The target is the non-heme iron oxygenase ferredoxin subunit: MPDECTETDRFVAVAAETEVPEKGLACFDVEGVGIVLCRFRDQVFALENQCSHALASFDEGRLRGNRIMCPLHGATFDIRDGSCTGAPASRPIRSFPVRVRNGLIEIGLPTGH

The starting binder is a nanobody, numbered sequentially rather than by an antibody scheme: EVQLQASGGGLVQAGGSLRLSCAASGSDFTIFLMAWYRQSPGKERELVAKSAGGITSYADSVKGRFTISNDAAKNTVDLQMNSLKPEDTAVYYCNALAYYPRGGYRSPEEVWGQGTQVTVSS

Modelled complex:
């Protein structure tokens, strides 16, 4: 889901920058929202931590370039926007704005219910 | 639940030094950021110093005079305040970002300690 569809975002702290090394993944529960953080080419990305194909999380997933792979059936998604990039993925996953400030990774979450 | 206890405040003359200390206690938490804020009468609370992942940062008004240091193993953070000025008079608050476990994941939460008064007389 493009983050351009959110009405309002507020940034919330999730992790120290060092917890997401290059080509690494880290998973969190942020205010009830499952989040996977990943880093590629020194940029941090945030996606919904649930593969849209199955209910699997990306805890045991892999990062291959700009793609994150679900560990169950190998569905892949673009880390920049959550769009499908490889079967069996058929629905995108949410992506979230990321801001890195003074060693701290923050993500934008909607303020509405 | 994580609780933060700040100590070390008091009355000091301009040019003097104080060392504030903040200790985190509780169960099943992991601190990933510790910080000091201050609030002067009639002003909003402002960040003084923070430490996260080995990276420290300071408000411009305290650079070169204040030093934050932390011991992640003991979950403590200290603020060494040197060359104190009357403008540094404020209530100082310890702040932390910590992970609690939630549904098998780390869930970040913010915690505030009670304030400790620092008064710098001229």
């Amino acid at each position: 889901m493009p983050d351009e569809c959110t009405e309002t975002d507020r940034f919330v702290a999730v992790a120290a920058e060092t917890e997401v090394p290059e080509k690494g993944l880290a998973c969190f529960d942020v205010e009830g929202v499952g989040i996977v953080l990943c880093r590629f080419r020194d940029q941090v990305f945030a996606l919904e931590n649930q593969c849209s194909h199955a209910l699997a999380s990306f805890d045991e997933g892999r990062l291959r370039g700009n793609r994150i792979m679900c560990p169950l059936h190998g569905a892949t998604f673009d880390i920049r926007d959550g769009s499908c990039t490889g079967a069996p993925a058929s629905r995108p996953i949410r992506s979230f704005p990321v801001r890195v400030r003074n060693g701290l990774i923050e993500i934008g979450l909607p303020t509405g219910h | 639940e994580v609780q933060l206890q700040a100590s070390g405040g008091g009355l000091v003359q301009a040019g003097g030094s104080l060392r504030l200390s903040c200790a985190a206690s509780g169960s099943d938490f992991t601190i990933f950021l510790m910080a000091w804020y201050r609030q002067s009468p009639g002003k909003e609370r402002e960040l003084v110093a923070k430490s996260a992942g080995g990276i420290t940062s300071y408000a411009d008004s305290v650079k070169g005079r204040f030093t934050i240091s932390n011991d992640a193993a003991k979950n403590t953070v200290d603020l060494q305040m040197n060359s104190l000025k009357p403008e540094d008079t404020a209530v100082y608050y310890c702040n932390a970002l910590a992970y609690y476990p939630r549904g098998g994941y780390r869930s970040p939460e913010e915690v505030w300690g009670q304030g400790t008064q620092v008064t710098v007389s001229s």

All structures and binding effects are computed rather than measured, and reflect how a structure prediction model judges the interface.

Q: What does Arg102Tyr, in the binder's CDR3, do to binding?

A: It is predicted to be strongly deleterious. Arginine rests against target Asp29, whereas the tyrosine variant cannot be placed reliably. Losing a positive charge beside that acid may be responsible.

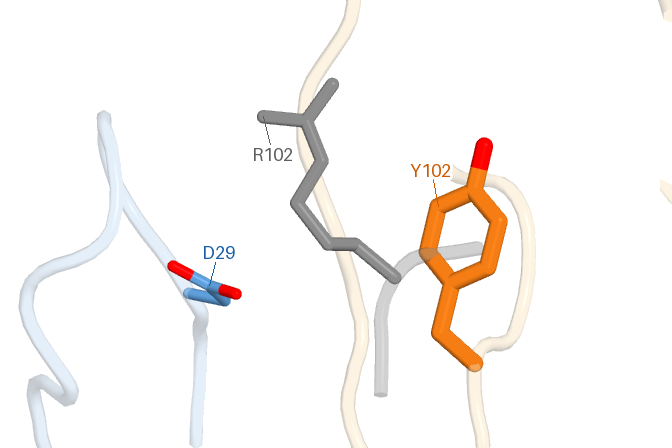
Arg102Tyr near target Asp29, with the old side chain gray, the new one orange and the target blue. In every panel, a dashed line is a polar contact in that particular model; some don't hold up in repeat predictions, and the text doesn't count them.

Q: How does Ala52Asn, in CDR2, fare?

A: Computed binding goes down sharply. Alanine has no steady contact to lose, and the variant has no dependable pose, so contacts leave this unexplained.

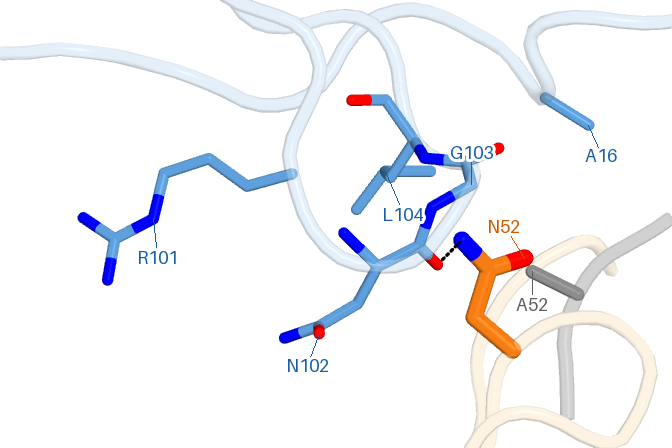
Ala52Asn with target Ala16, Gly103 and Leu104.

Q: What follows from Tyr99Asp in CDR3?

A: A large predicted loss. Tyrosine hydrogen-bonds to the target's Val14 backbone and Glu19 and lies against its Phe28. Aspartate gives no convincing complex, perhaps because it lacks the ring and repels that glutamate.

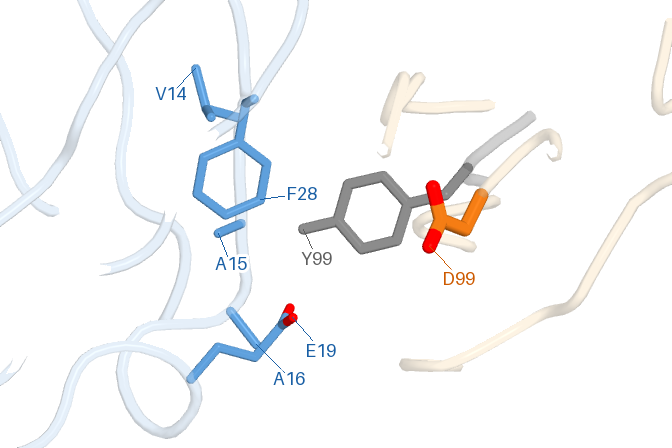
Tyr99Asp with target Val14, Glu19 and Phe28.

Q: What about Ala52Ile, back in CDR2?

A: This variant is predicted to bind more tightly and becomes the parent sequence. Unlike alanine, isoleucine reaches target Ala16, Gly103 and Leu104, although binder Phe32 leaves that leucine and binder Lys50 leaves target Asn102. A nonpolar patch would plausibly reward isoleucine and disfavor asparagine.

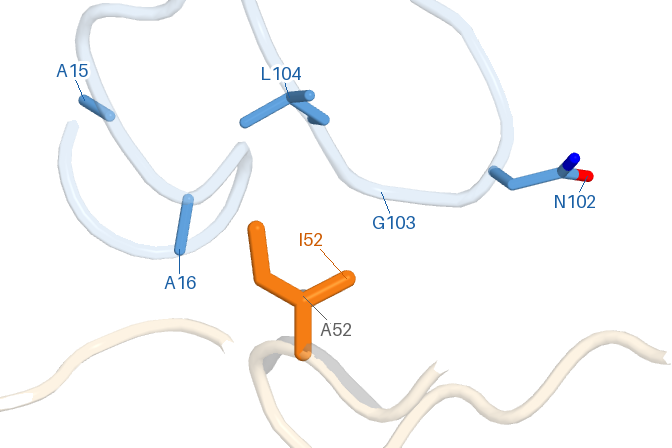
Ala52Ile with target Ala16, Gly103 and Leu104.

Q: What is the effect of Tyr105Asn in CDR3?

A: Predicted binding is far weaker. Tyrosine packs against target Cys27, Phe28, Asp29 and Asp59, and hydrogen-bonds to target Ser57 and Asp59. Asparagine is probably too short to span this surface, and no reliable pose emerges.

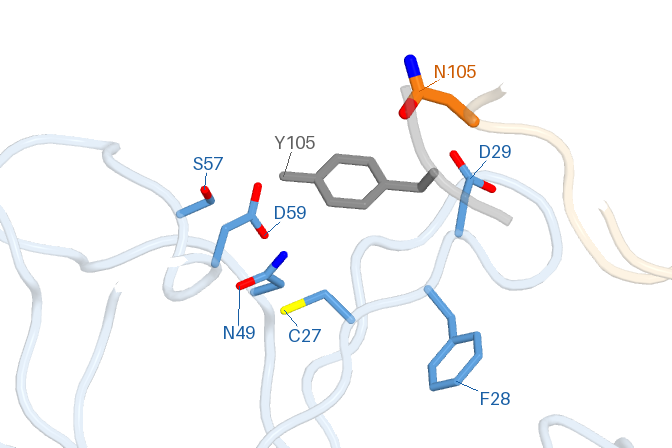
Tyr105Asn laid onto the earlier pose, with target Phe28, Ser57 and Asp59.

Q: How does Ile55Asn, in CDR2, compare with the parent sequence?

A: It is predicted to be roughly neutral and is not kept. Isoleucine only grazes target Gly103, and asparagine makes no lasting contact. Binder Ile52 also loses that glycine, apparently at little cost.

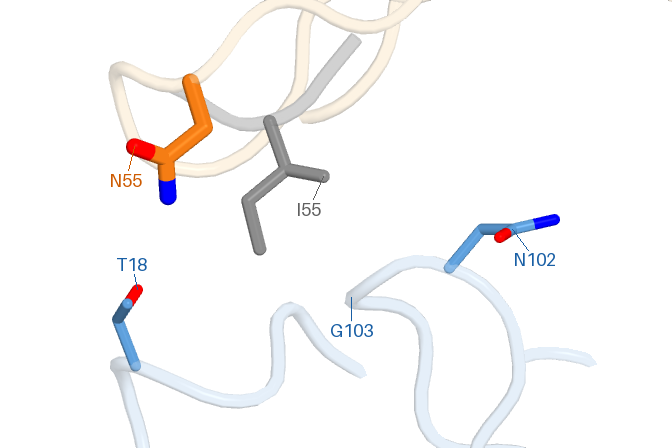
Ile55Asn with target Thr18, Asn102 and Gly103.

Q: What happens with Tyr99His/Glu109Ala, both in CDR3?

A: The pair is predicted to be beneficial and joins the parent sequence. Histidine keeps the bond to the target's Val14 backbone and the contact with its Phe28, and adds its Ala15, while binder Tyr105 leaves target Asp29. Neither residue at binder position 109 makes steady contact, though shedding negative charge might suit this acidic target. The trial does not separate the two substitutions.

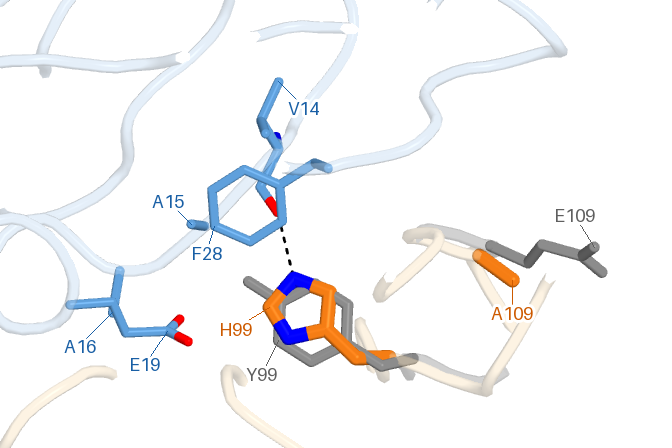
Tyr99His/Glu109Ala with target Val14, Ala15 and Phe28.

Q: What does Ile52Ala/His99Thr, spanning CDR2 and CDR3, bring?

A: A large predicted loss, with no trustworthy pose. It removes both the isoleucine on target Ala16, Gly103 and Leu104 and the ring on target Phe28. Either could contribute.

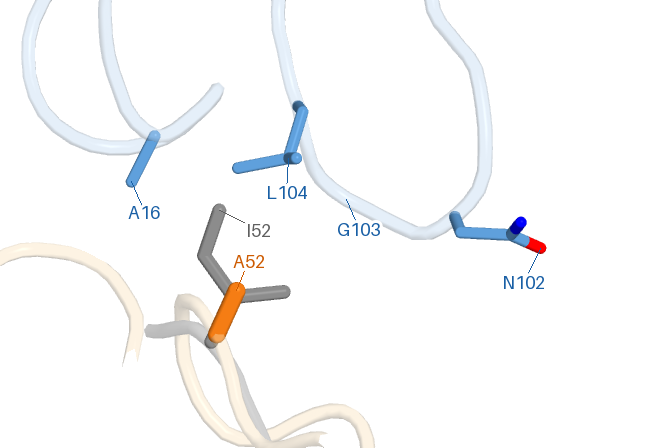
Ile52Ala with target Ala16, Gly103 and Leu104.

Q: How does Phe32Leu/Ile52Pro, in CDR1 and CDR2, fare?

A: Computed binding goes down. Binder residue 32 trades target Val14, Ala15 and Ala16 for Glu19, and proline loses the isoleucine's packing. Binder Tyr37, Leu47 and Lys50 engage target Asn102 while CDR3 sheds some contacts, suggesting a shifted pose. Neither substitution alone can be blamed.

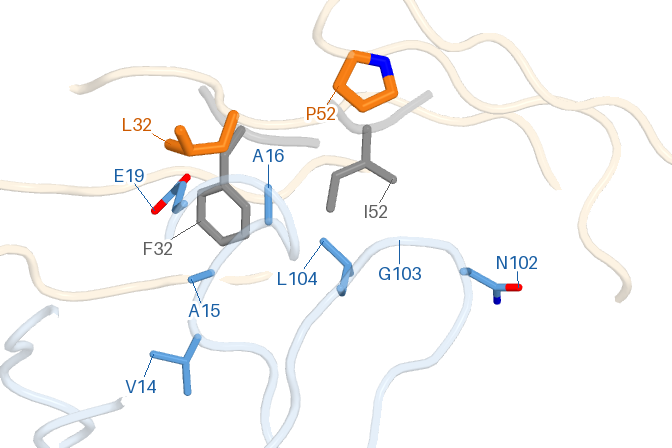
Phe32Leu/Ile52Pro with target Ala16, Glu19, Asn102 and Leu104.

Q: What does Arg106Lys do in CDR3?

A: Predicted binding is essentially unchanged, and arginine stays. Both residues form a salt bridge with target Glu19, touch its Phe28 and pair backbones with its Asp29, which binder Tyr105 now touches again. Either positive side chain seems adequate.

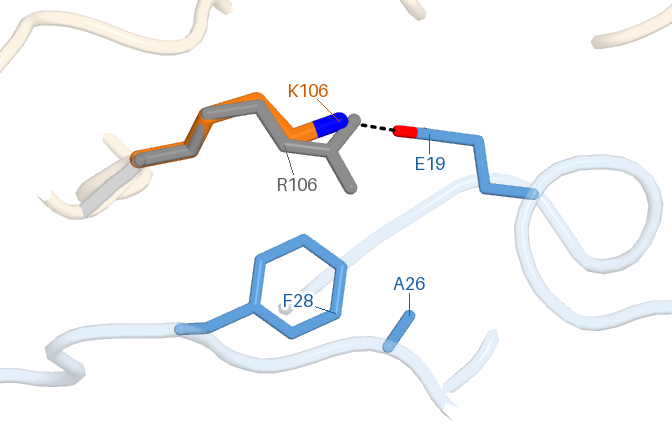
Arg106Lys with target Glu19, Ala26 and Phe28.

Q: What comes of Leu33Ile/Tyr105Met, in CDR1 and CDR3?

A: The variant is predicted to bind much more weakly. Isoleucine still touches target Leu104, but methionine retains only target Phe28 and loses the tyrosine's hydrogen bonds. Binder Leu97, Ser107 and Pro108 also lose packing. Given Tyr105Asn, the missing tyrosine is a likely contributor, though Leu33Ile is not tested alone.

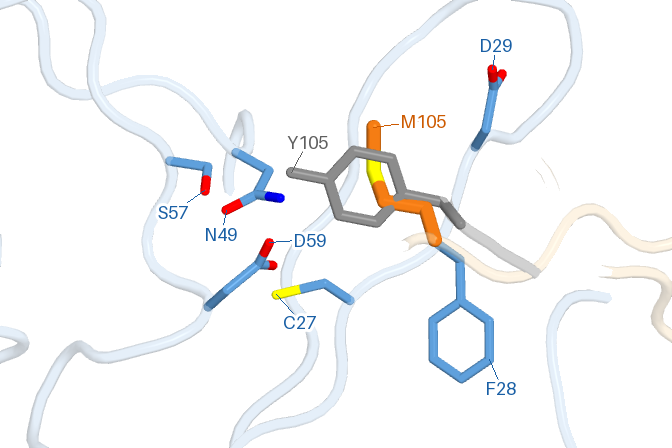
Tyr105Met with target Phe28, Ser57 and Asp59.

Q: And Pro108Ala, in CDR3?

A: Computed binding falls steeply. Proline sits against target Ala13, Val14 and Val30, whereas alanine merely brushes target Ala13 and Asp29. Binder Leu97 and Arg102 lose packing, and binder Tyr105 loses its bond to target Ser57, so the proline may also brace the loop.

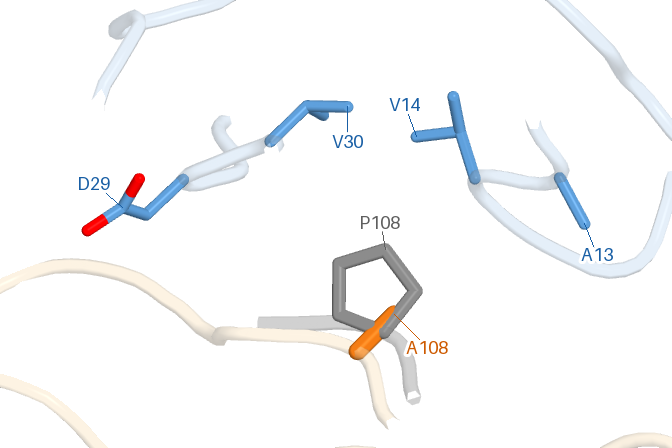
Pro108Ala with target Ala13, Val14 and Val30.

Q: What is the result of Phe32Asn/Tyr105Pro, in CDR1 and CDR3?

A: It is predicted to be highly deleterious, and the binder cannot be positioned with confidence. The ring on target Val14, Ala15 and Ala16 is gone, as is the tyrosine bonded to target Ser57 and Asp59. Their shares of the loss are unknown.

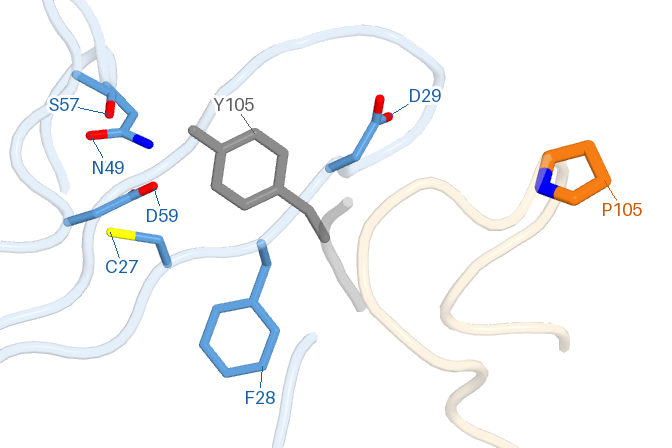
Tyr105Pro laid onto the earlier pose, with target Phe28, Ser57 and Asp59.

Q: How does Phe32Pro, in CDR1, compare?

A: It gives a predicted gain and enters the parent sequence. Proline touches target Glu19 in place of Val14, Ala15 and Ala16. Binder Leu33 reaches target Gly103, and framework Tyr37 and Leu47 meet target Asn102, the tyrosine through a hydrogen bond. Binder Ile52 and His99 give up some packing. The smaller residue may let the framework settle closer. Phe32Leu/Ile52Pro makes similar framework contacts, however, so these alone do not ensure a gain.

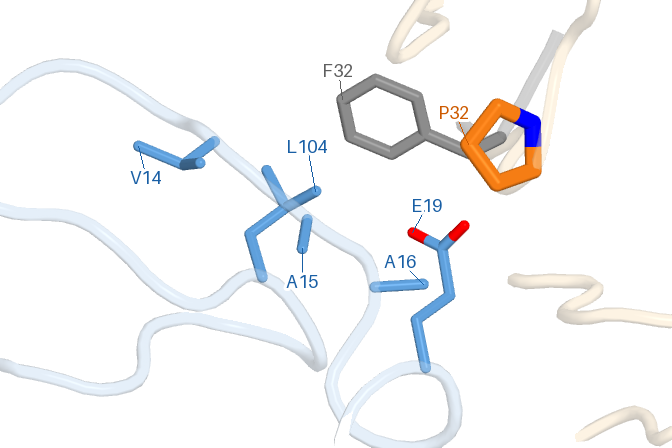
Phe32Pro with target Val14, Ala15, Ala16 and Glu19.

Q: What does Lys50Ser/Leu97Tyr, in CDR2 and CDR3, do?

A: Predicted binding drops greatly, leaving no credible pose. Lysine touches target Asn102, and leucine nestles among target Ala13, Val14, Ala15 and Leu104. Serine may be too short or tyrosine too bulky.

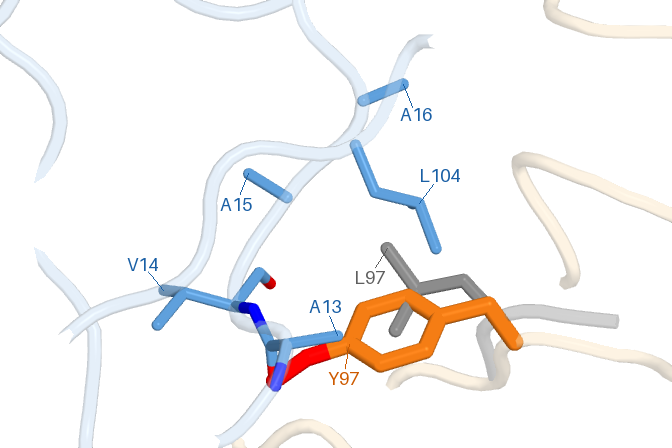
Leu97Tyr with target Ala13, Val14, Ala15 and Leu104.

Q: What follows from Pro108Gly in CDR3?

A: It is predicted to bind more weakly. Proline's packing against target Val14 and Val30 gives way to glancing contacts. Despite new contacts elsewhere, binder Tyr105 again loses its bond to target Ser57, consistent with proline shaping the loop.

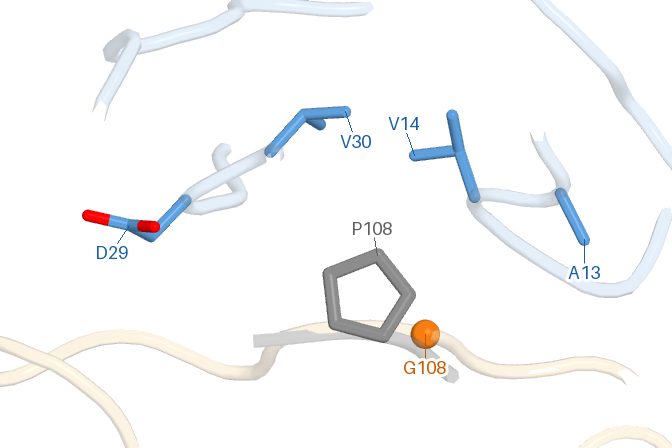
Pro108Gly with target Val14, Asp29 and Val30.

Q: What is the effect of His99Arg in CDR3?

A: A large predicted loss. Arginine keeps the contacts with target Val14 and Phe28 and adds a salt bridge to target Glu19. However, binder Tyr105 loses target Phe28 and its bond to target Asp59, and binder Leu33 leaves target Gly103. The longer side chain may disturb more than its salt bridge repays.

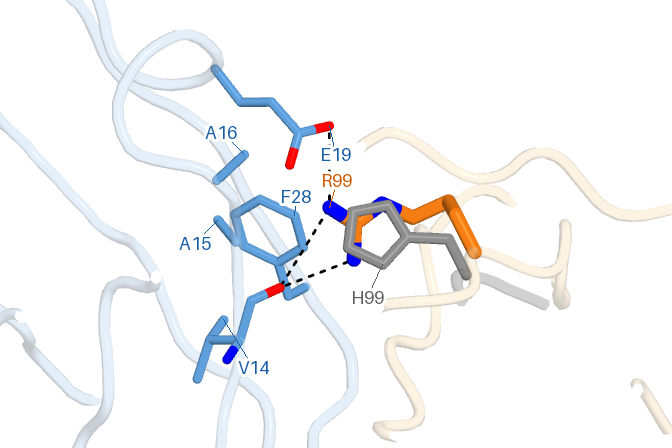
His99Arg with target Val14, Glu19 and Phe28.

The best design overall carries Phe32Pro/Ala52Ile/Tyr99His/Glu109Ala, has a confidently modelled interface and is predicted to bind far more tightly than the starting nanobody: EVQLQASGGGLVQAGGSLRLSCAASGSDFTIPLMAWYRQSPGKERELVAKSIGGITSYADSVKGRFTISNDAAKNTVDLQMNSLKPEDTAVYYCNALAHYPRGGYRSPAEVWGQGTQVTVSS

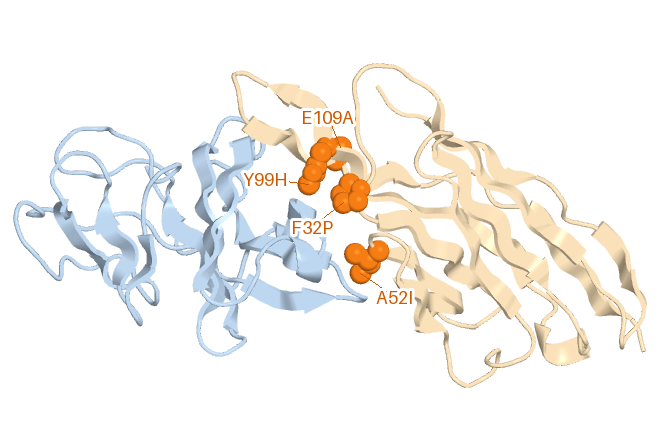
The final complex, with the target pale blue, the binder pale orange and the substituted side chains as orange spheres.

The predictions favor an interface carried by CDR3. Binder position 105 wants tyrosine, lying against target Phe28 and hydrogen-bonding to target Ser57 and Asp59. Position 108 wants proline against target Val14 and Val30, and position 99 a ring such as histidine beside target Val14 and Phe28. Positive charges suit the target's acids, with arginine at binder 102 for Asp29 and arginine or lysine at binder 106 for Glu19.

Around target Leu104, the predictions favor aliphatic binder residues, notably Ile52, alongside the retained Leu33 and Leu97. Proline is preferred at binder 32, with the framework meeting target Asn102, while binder 55 appears tolerant. They argue against asparagine at binder 52, aspartate or arginine at 99, replacing Arg102, Tyr105 or Pro108, and gaining a salt bridge at the expense of neighboring contacts.